# Design review of a minibinder against a Hyphomicrobiaceae protein-tyrosine-phosphatase

The binder covered two neighbouring, mostly helical stretches of a protein-tyrosine-phosphatase from Hyphomicrobiaceae, one bearing basic and nonpolar side chains, the other aspartates and a leucine. All structures and binding outcomes here were predicted by computer, not measured.

Target sequence: MTARLKTVLVLCTGNSARSIMAEALINSLGAGQWRAVSAGSKPTGRVNPFALAALKAAGIPPPEMPRSKSWNEFATTGAPPIDLVLTVCDSAANETCPRFHGPARVVHLPFPDPAAVEGSDTIILDAFQTVLADMQRMLPSLLMRQADCPTPR

Starting binder, 71 residues: SEVERRFERIYRAYDREELLIPVRILKENEAEARAFLVRIFRRRGFSDAEARRAFRLLRRALREEFPEEFQ

Co-folded model of the target and the binder:
């Protein structure tokens, strides 16, 4: 028996850096159990180019059409059901999200904000790469554990 | 060559705005930029010699595409 592909919605306030990198990373893992999408409570409207550069430097395909978007898009009629809501910044964890379709179980795993780092482009890109490397270490096991949780029917 | 083909595949994956990042990194301090960017190529599976060649290809490509940045 094969479990259906589960959807994780990755949330951060701006949907421009951490949630974009996490979305791309999760989709690249190849485990066959999770498909990632991302959104924000207050989307910036622009994906941070350092996030895309860090992904490409790591050999991780970026989202096909990377977009900073409102979490309300996932609460609309016809939006896909969400099995897991993963908040990756502290501000998103403290915000009240809309009612998503599906189980939408909430898990929080925060990462530092690389977009808050000031300095040369070398310093900034290194900060994005460091956060991405942390995600590569932590997200696979978290998602494996969440895939083993029974989904309410 | 193999190094050139692999470099081109990586380079073409970047949008113009994203390529301004290594442009600015080069302009900050080229010696430090070389060490930093060579390390990125090494992480992508280039040998040490290949990564140094890929850096030279990158520098040439950026100077050709953004000549106004390197006046």
């Amino acid at each position: 028996m094969t479990a259906r592909l589960k959807t994780v919605l990755v949330l951060c306030t701006g949907n421009s850096a951490r949630s974009i990198m996490a979305e791309a990373l999760i989709n690249s893992l190849g485990a066959g159990q999770w498909r990632a999408v991302s959104a924000g409570s207050k989307p910036t409207g622009r994906v941070n180019p350092f996030a895309l550069a860090a992904l490409k430097a790591a050999g991780i395909p970026p989202p096909e059409m990377p977009r900073s978007k409102s979490w309300n898009e996932f609460a609309t009629t016809g939006a896909p059901p969400i099995d897991l809501v993963l908040t990756v910044c502290d501000s998103a964890a403290n915000e009240t999200c809309p009612r998503f379709h599906g189980p939408a179980r909430v898990v929080h795993l925060p990462f530092p904000d690389p977009a808050a780092v000031e300095g040369s482009d070398t310093i900034i890109l290194d900060a994005f790469q460091t956060v991405l490397a942390d995600m590569q270490r932590m997200l696979p096991s978290l998602l494996m554990r969440q895939a083993d949780c029974p989904t309410p029917r | 060559s193999e190094v050139e083909r692999r470099f081109e595949r990586i380079y073409r994956a970047y949008d113009r705005e994203e390529l301004l990042i290594p442009v600015r990194i080069l302009k900050e301090n080229e010696a430090e930029a070389r060490a930093f960017l060579v390390r990125i190529f090494r992480r992508r599976g280039f040998s040490d010699a290949e990564a140094r060649r890929a850096f030279r290809l990158l520098r040439r490509a950026l100077r050709e595409e953004f000549p106004e940045e390197f006046q």

The first stretch ran from target Arg46 to Gly59, the second from Ser120 to Gln129. Each candidate was built on, and compared with, the best design so far, called the template.

Candidate 1. Y14M and F36Y, applied to the starting binder, yielded a much looser predicted binder. No reliable bound structure emerged. Binder Tyr14, in a loop, had rested against target Ala53 and Lys56 and hydrogen-bonded to the Ala57 backbone, while Phe36 in helix 3 had covered target Thr122, Leu125 and Asp126. Losing one ring or adding a hydroxyl to the other could have been responsible.

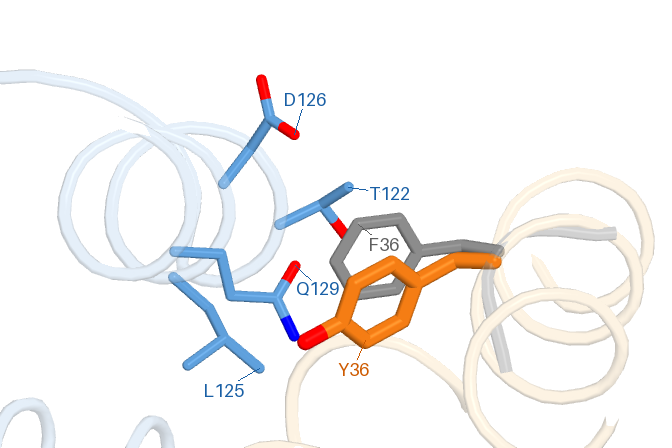
F36Y overlaid on the template's pose near target Thr122, Leu125, Asp126 and Gln129, with the old side chain gray, the new one orange and target residues blue. Throughout, dashed lines are the polar contacts of just the one model drawn; only those that persist from model to model count as bonds in the text.

Candidate 2. After Y14D, E17W and R44A, the binder was predicted to hold the target far more loosely than the template did, and its placement was uncertain. The replacements removed the ring at 14, the salt bridge from Glu17 in helix 2 to target Arg46, and the long Arg44 side chain that reached from helix 3 to target Lys56 through Gly59. Their costs could not be separated.

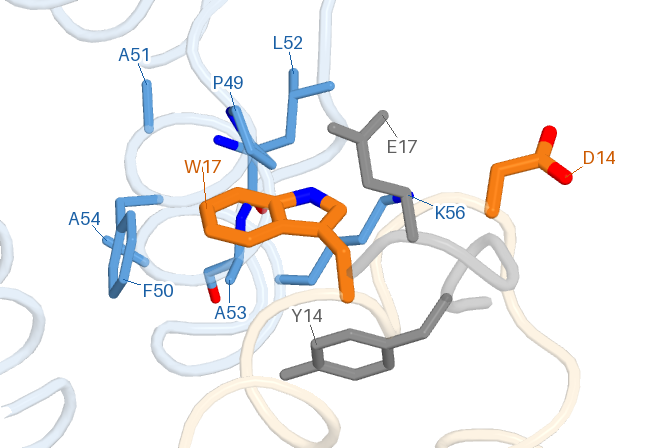
E17W and Y14D overlaid on the template's pose near target Pro49, Phe50, Ala53 and Lys56.

Candidate 3. Versus the template, A13V with I21V bound far worse in the prediction, with no dependable pose. Binder Ala13 in helix 1 had made a backbone hydrogen bond to target Lys56, and Ile21 in helix 2 had touched target Pro49 and Phe50. Valine may have crowded the first site or fallen short at the second.

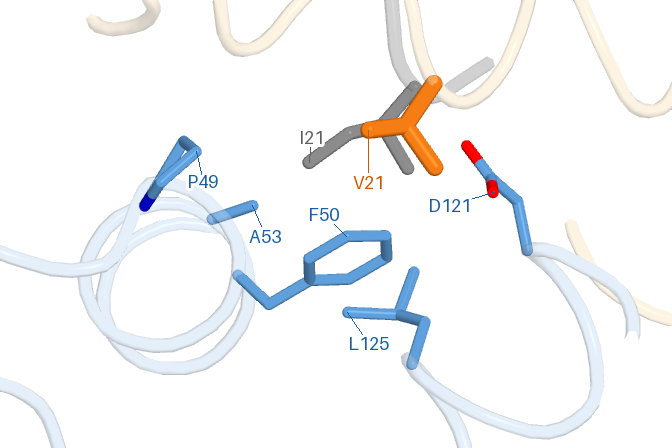
I21V overlaid on the template's pose near target Pro49, Phe50 and Ala53.

Candidate 4. L20T, R24A and R44Y yielded a much weaker predicted binder, which could not be placed with confidence. Binder Leu20 had no consistent target contact, but Arg24, also in helix 2, had paired with target Asp121, as alanine cannot. Tyrosine may also have been a poor substitute for flexible Arg44, which had hydrogen-bonded to the backbone of target Lys56.

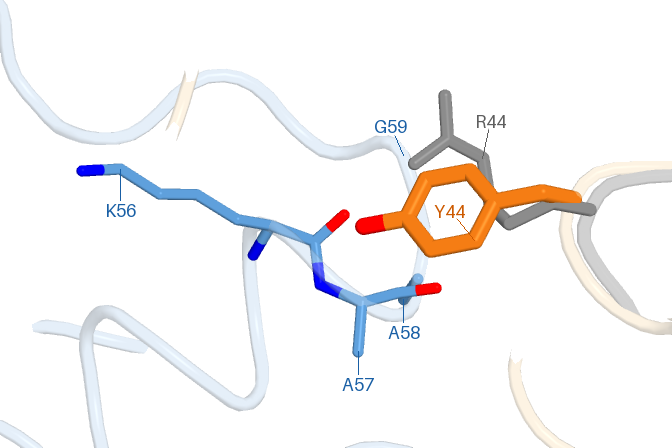
R44Y overlaid on the template's pose near target Lys56, Ala57, Ala58 and Gly59.

Candidate 5. After E17Y, I21V and E28N, the predicted hold was far looser than the template's, and the pose was unresolved. All lay along helix 2. They removed the charge facing target Arg46, trimmed the side chain against Pro49 and Phe50, and shortened the one hydrogen-bonded to Thr122 and the Asp121 backbone. I21V had now appeared in two losses, though never alone.

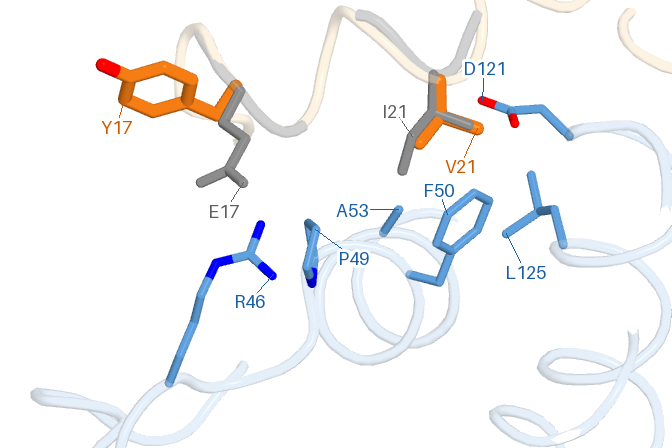
I21V and E17Y overlaid on the template's pose near target Arg46, Pro49 and Phe50.

Candidate 6. Versus the template, Y14F with D15E was predicted to bind better. Binder Phe14 gave up the hydrogen bond to the target Ala57 backbone and lay against that residue, as well as Ala53 and Lys56. Arg44 gained a hydrogen bond to the same backbone, although Glu17, Glu18 and Ile40 lost some packing. Loop residue 15 only grazed target Lys56 before and after, so a nonpolar ring suiting the alanine-rich patch was the likelier, unproven explanation. Both replacements entered the template.

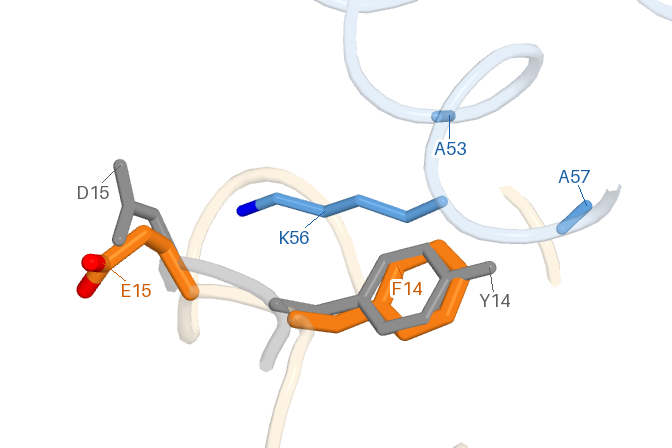
Y14F and D15E beside target Ala53, Lys56 and Ala57.

Candidate 7. E8L, P22F and I25M yielded a looser predicted binder. Position 8 in helix 1 stayed clear of the target. In helix 2, Met25 added target Leu125 to the Asp121 and Thr122 contacts of isoleucine, and Phe22 brushed Leu125 where proline had made no lasting contact. Binder Glu28, however, lost its hydrogen bonds to target Thr122. The extra packing did not translate into a gain, and the template stood.

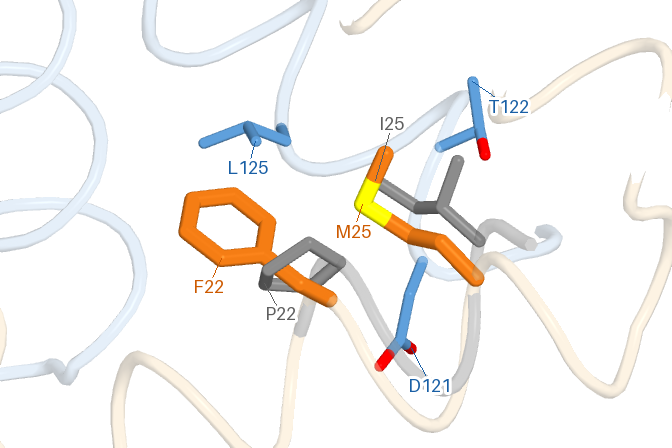
I25M and P22F beside target Asp121, Thr122 and Leu125.

Candidate 8. After A13E and I25M, the binder was expected to hold on more loosely than the template. Binder Glu13 kept the backbone hydrogen bond to target Lys56 but formed no salt bridge, and Met25 reached only Asp121 and Thr122, as isoleucine had. Phe14 lost touch with target Ala57, and Glu28 lost its bond to the Thr122 backbone. These shifts may have outweighed new packing by binder Glu17, Glu18 and Glu32.

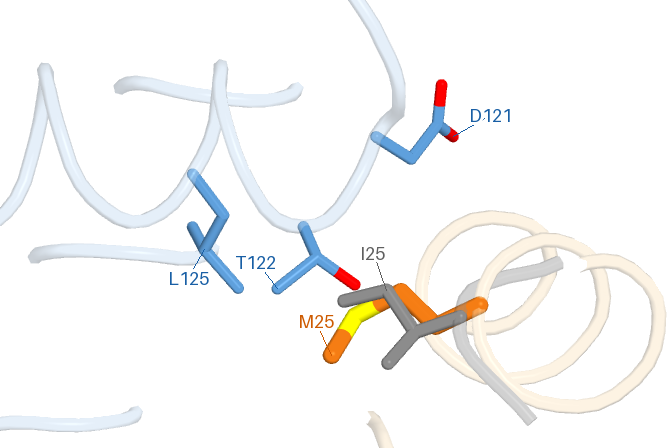
I25M beside target Asp121, Thr122 and Leu125.

Candidate 9. Versus the template, E18S with E28Q bound far worse in the model and gave no trustworthy pose. Binder Glu18 in helix 2 had lain along target Lys56 and formed a salt bridge with it, for which serine has neither reach nor charge. Glutamine at 28 kept its length and could in principle still hydrogen-bond, making E18S the stronger suspect.

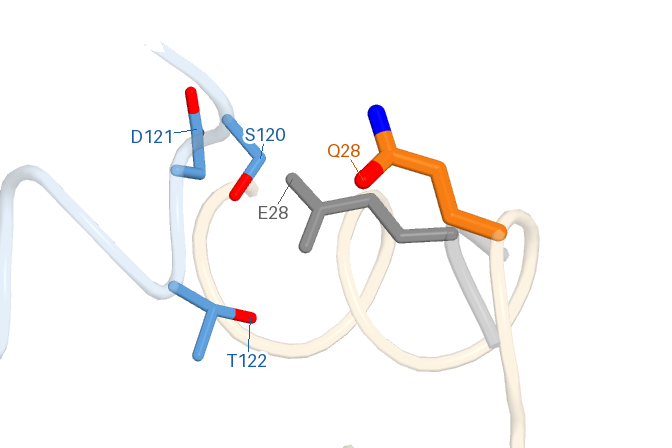
E28Q overlaid on the template's pose near target Ser120, Asp121 and Thr122.

Candidate 10. E17S, I21E and I25L yielded a far looser predicted binder, without a settled position on the target. The salt bridge to target Arg46 was again removed, and a carboxylate replaced the isoleucine against target Phe50, where burying a charge would probably be costly. Leucine, facing target Asp121 and Thr122, was chemically the mildest change.

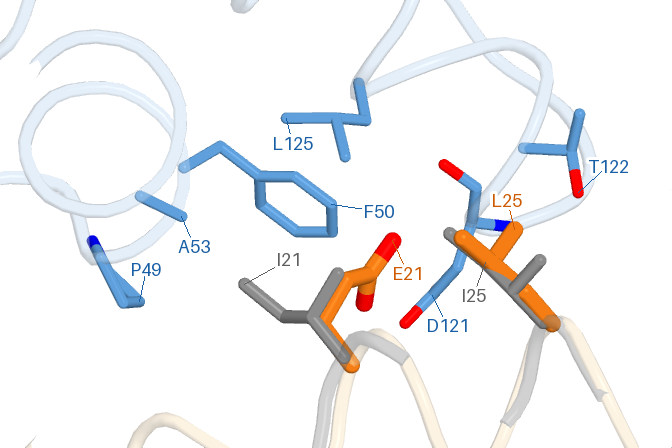
I21E and I25L overlaid on the template's pose near target Phe50, Asp121, Thr122 and Leu125.

Candidate 11. After P22F, I25M and F36L, the binder was predicted to hold on more tightly than the template. Binder Phe22 and Met25 both now met target Leu125, while Leu36 kept the Thr122, Leu125 and Asp126 contacts of phenylalanine. Glu17 and Glu18 gained packing along the target's Pro49 to Ala53 stretch. Glu28 lost its Thr122 hydrogen bonds, as in candidate 7, so that loss did not preclude a gain. The smaller Leu36 may have let Phe22 settle against Leu125, but candidate 7 also carried E8L, so F36L was not isolated. All three replacements were carried forward.

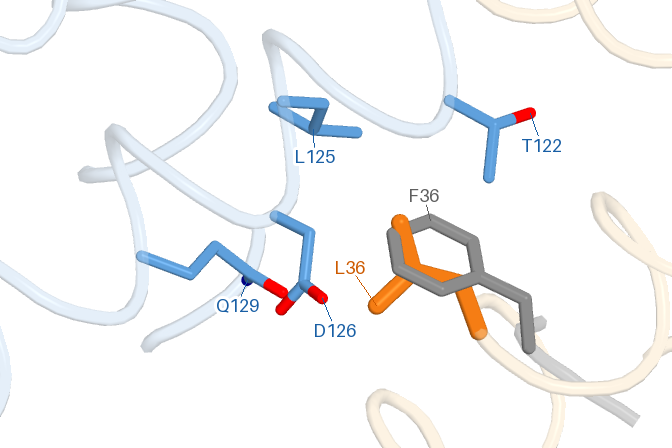
F36L beside target Thr122, Leu125, Asp126 and Gln129.

Candidate 12. Versus the new template, E32Q with R39M was computed to bind far worse, leaving the bound arrangement uncertain. Both sat in helix 3. Binder Glu32 had only skimmed target Ser120 and Thr122, whereas Arg39 had formed a salt bridge with Asp126. Losing that charge pair was the more obvious explanation, though E32Q could not be cleared.

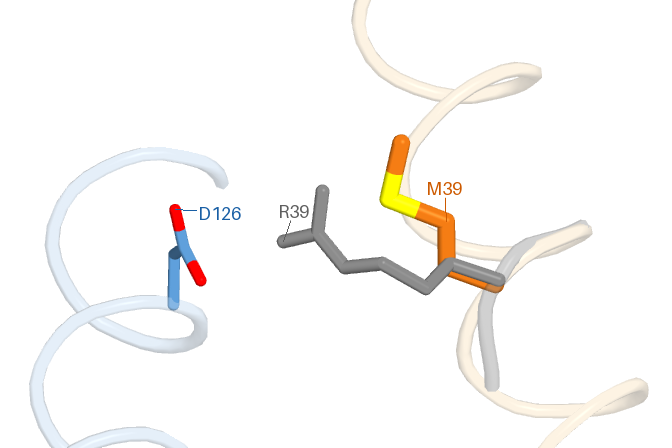
R39M overlaid on the template's pose near target Asp126.

Candidate 13. E15Y and R24K yielded a binder predicted to be about equivalent to the template. Binder Lys24 preserved both the packing and the salt bridge with target Asp121, suggesting that either long, positive side chain could serve. Tyr15 was as marginal to target Lys56 as glutamate had been. Neither replacement was kept.

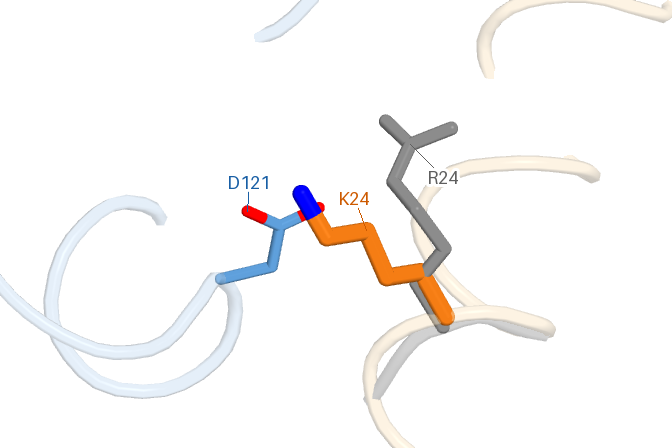
R24K beside target Asp121.

Candidate 14. After R24K, E28Y and I40V, the modelled hold was much looser than the template's, with no convincing pose. Since R24K had just been tolerated, suspicion fell on the others. Tyrosine brought a bulky ring to where binder Glu28 met target Ser120 and the Asp121 backbone, and valine shortened the helix 3 side chain spanning target Ala57 and Gln129.

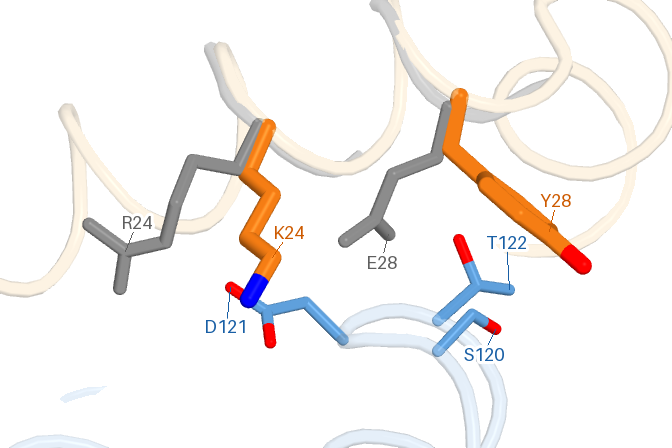
E28Y and R24K overlaid on the template's pose near target Ser120, Asp121 and Thr122.

Candidate 15. Versus the template, E15S with A33S bound about equally well in the prediction. Binder position 15 stayed at the fringe of target Lys56, and position 33 in helix 3 at the fringe of Thr122. Such glancing contacts apparently accepted a small polar residue without benefiting from it, and the template was unchanged.

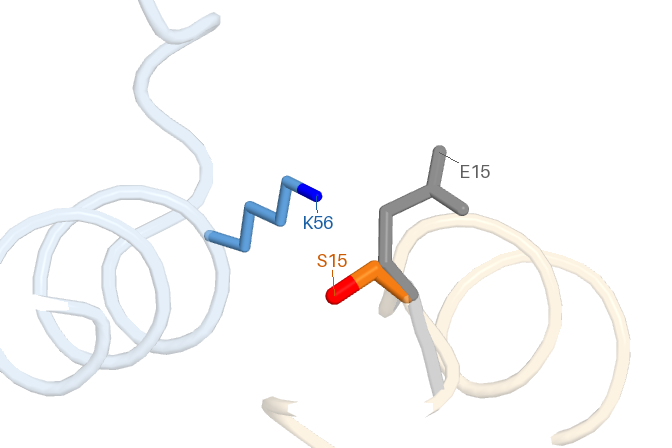
E15S beside target Lys56.

Candidate 16. E17A, E18N and E32Q yielded a much looser predicted binder that lacked a reliable pose. The first two removed the salt bridges to target Arg46 and Lys56 together, and shortened side chains that had lain against Pro49, Leu52 and Ala53. That probably accounted for the loss, although the peripheral E32Q had also been present in candidate 12.

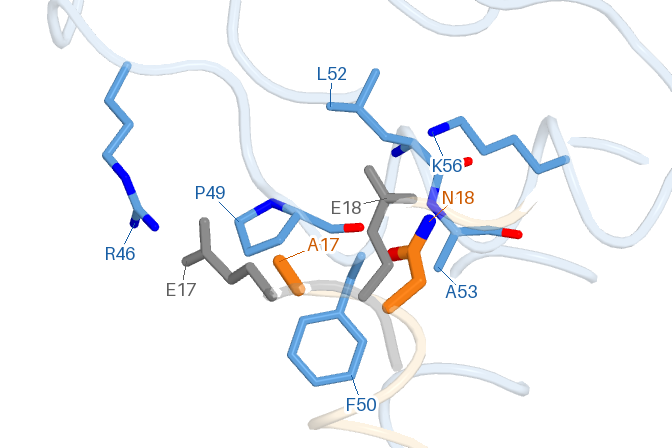
E18N and E17A overlaid on the template's pose near target Arg46, Pro49, Leu52 and Lys56.

Candidate 17. After F14Y, E28Q and A33M, the binder was predicted to hold on far more loosely than the template, despite retaining a pose. Binder Tyr14 again traded packing against target Ala57 for a hydrogen bond to its backbone. Gln28 kept the bond to the Asp121 backbone and removed the clash of like charges, but moved off Ser120. Met33 hardly reached target Thr122, and Phe22 lost contact with Leu125. The result was consistent with a preference for Phe14, though these modest shifts did not explain its size.

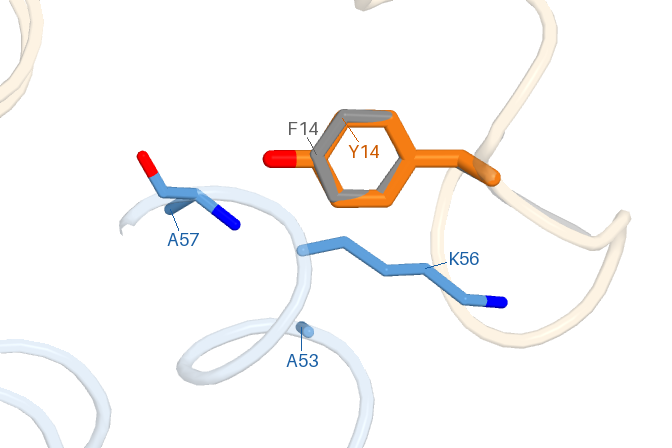
F14Y beside target Ala53, Lys56 and Ala57.

Candidate 11 was the best design overall. With Y14F, D15E, P22F, I25M and F36L, it was predicted to bind far better than the starting design, through a confidently modelled interface.

Final binder: SEVERRFERIYRAFEREELLIFVRMLKENEAEARALLVRIFRRRGFSDAEARRAFRLLRRALREEFPEEFQ

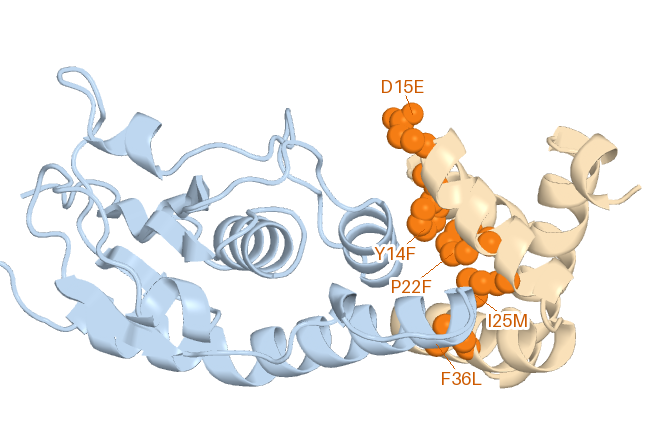
The final complex, with the target pale blue, the binder pale orange and side chains that differ from the start as orange spheres.

For this target, the predictions favored nonpolar packing flanked by matched charges, although no replacement was tested alone. The preferred binder placed Phe14 against target Ala53, Lys56 and Ala57, Ile21 against Pro49 and Phe50, and Ile40 between Ala57 and Gln129. Binder Phe22, Met25 and Leu36 were favored as a set around target Leu125.

The favored charges were glutamates at binder 17 and 18 for target Arg46 and Lys56, arginine or lysine at 24 for Asp121, and arginine at 39 for Asp126. Binder Ala13, Glu28 and Arg44 were best retained with their hydrogen bonds to the target, even though Glu28 sat near a like charge. Position 15 tolerated varied side chains, and 33 accepted serine. The predictions argued against removing any of these salt bridges, shrinking the isoleucines at 21 and 40, placing a charge against target Phe50, or giving up the ring at binder 14.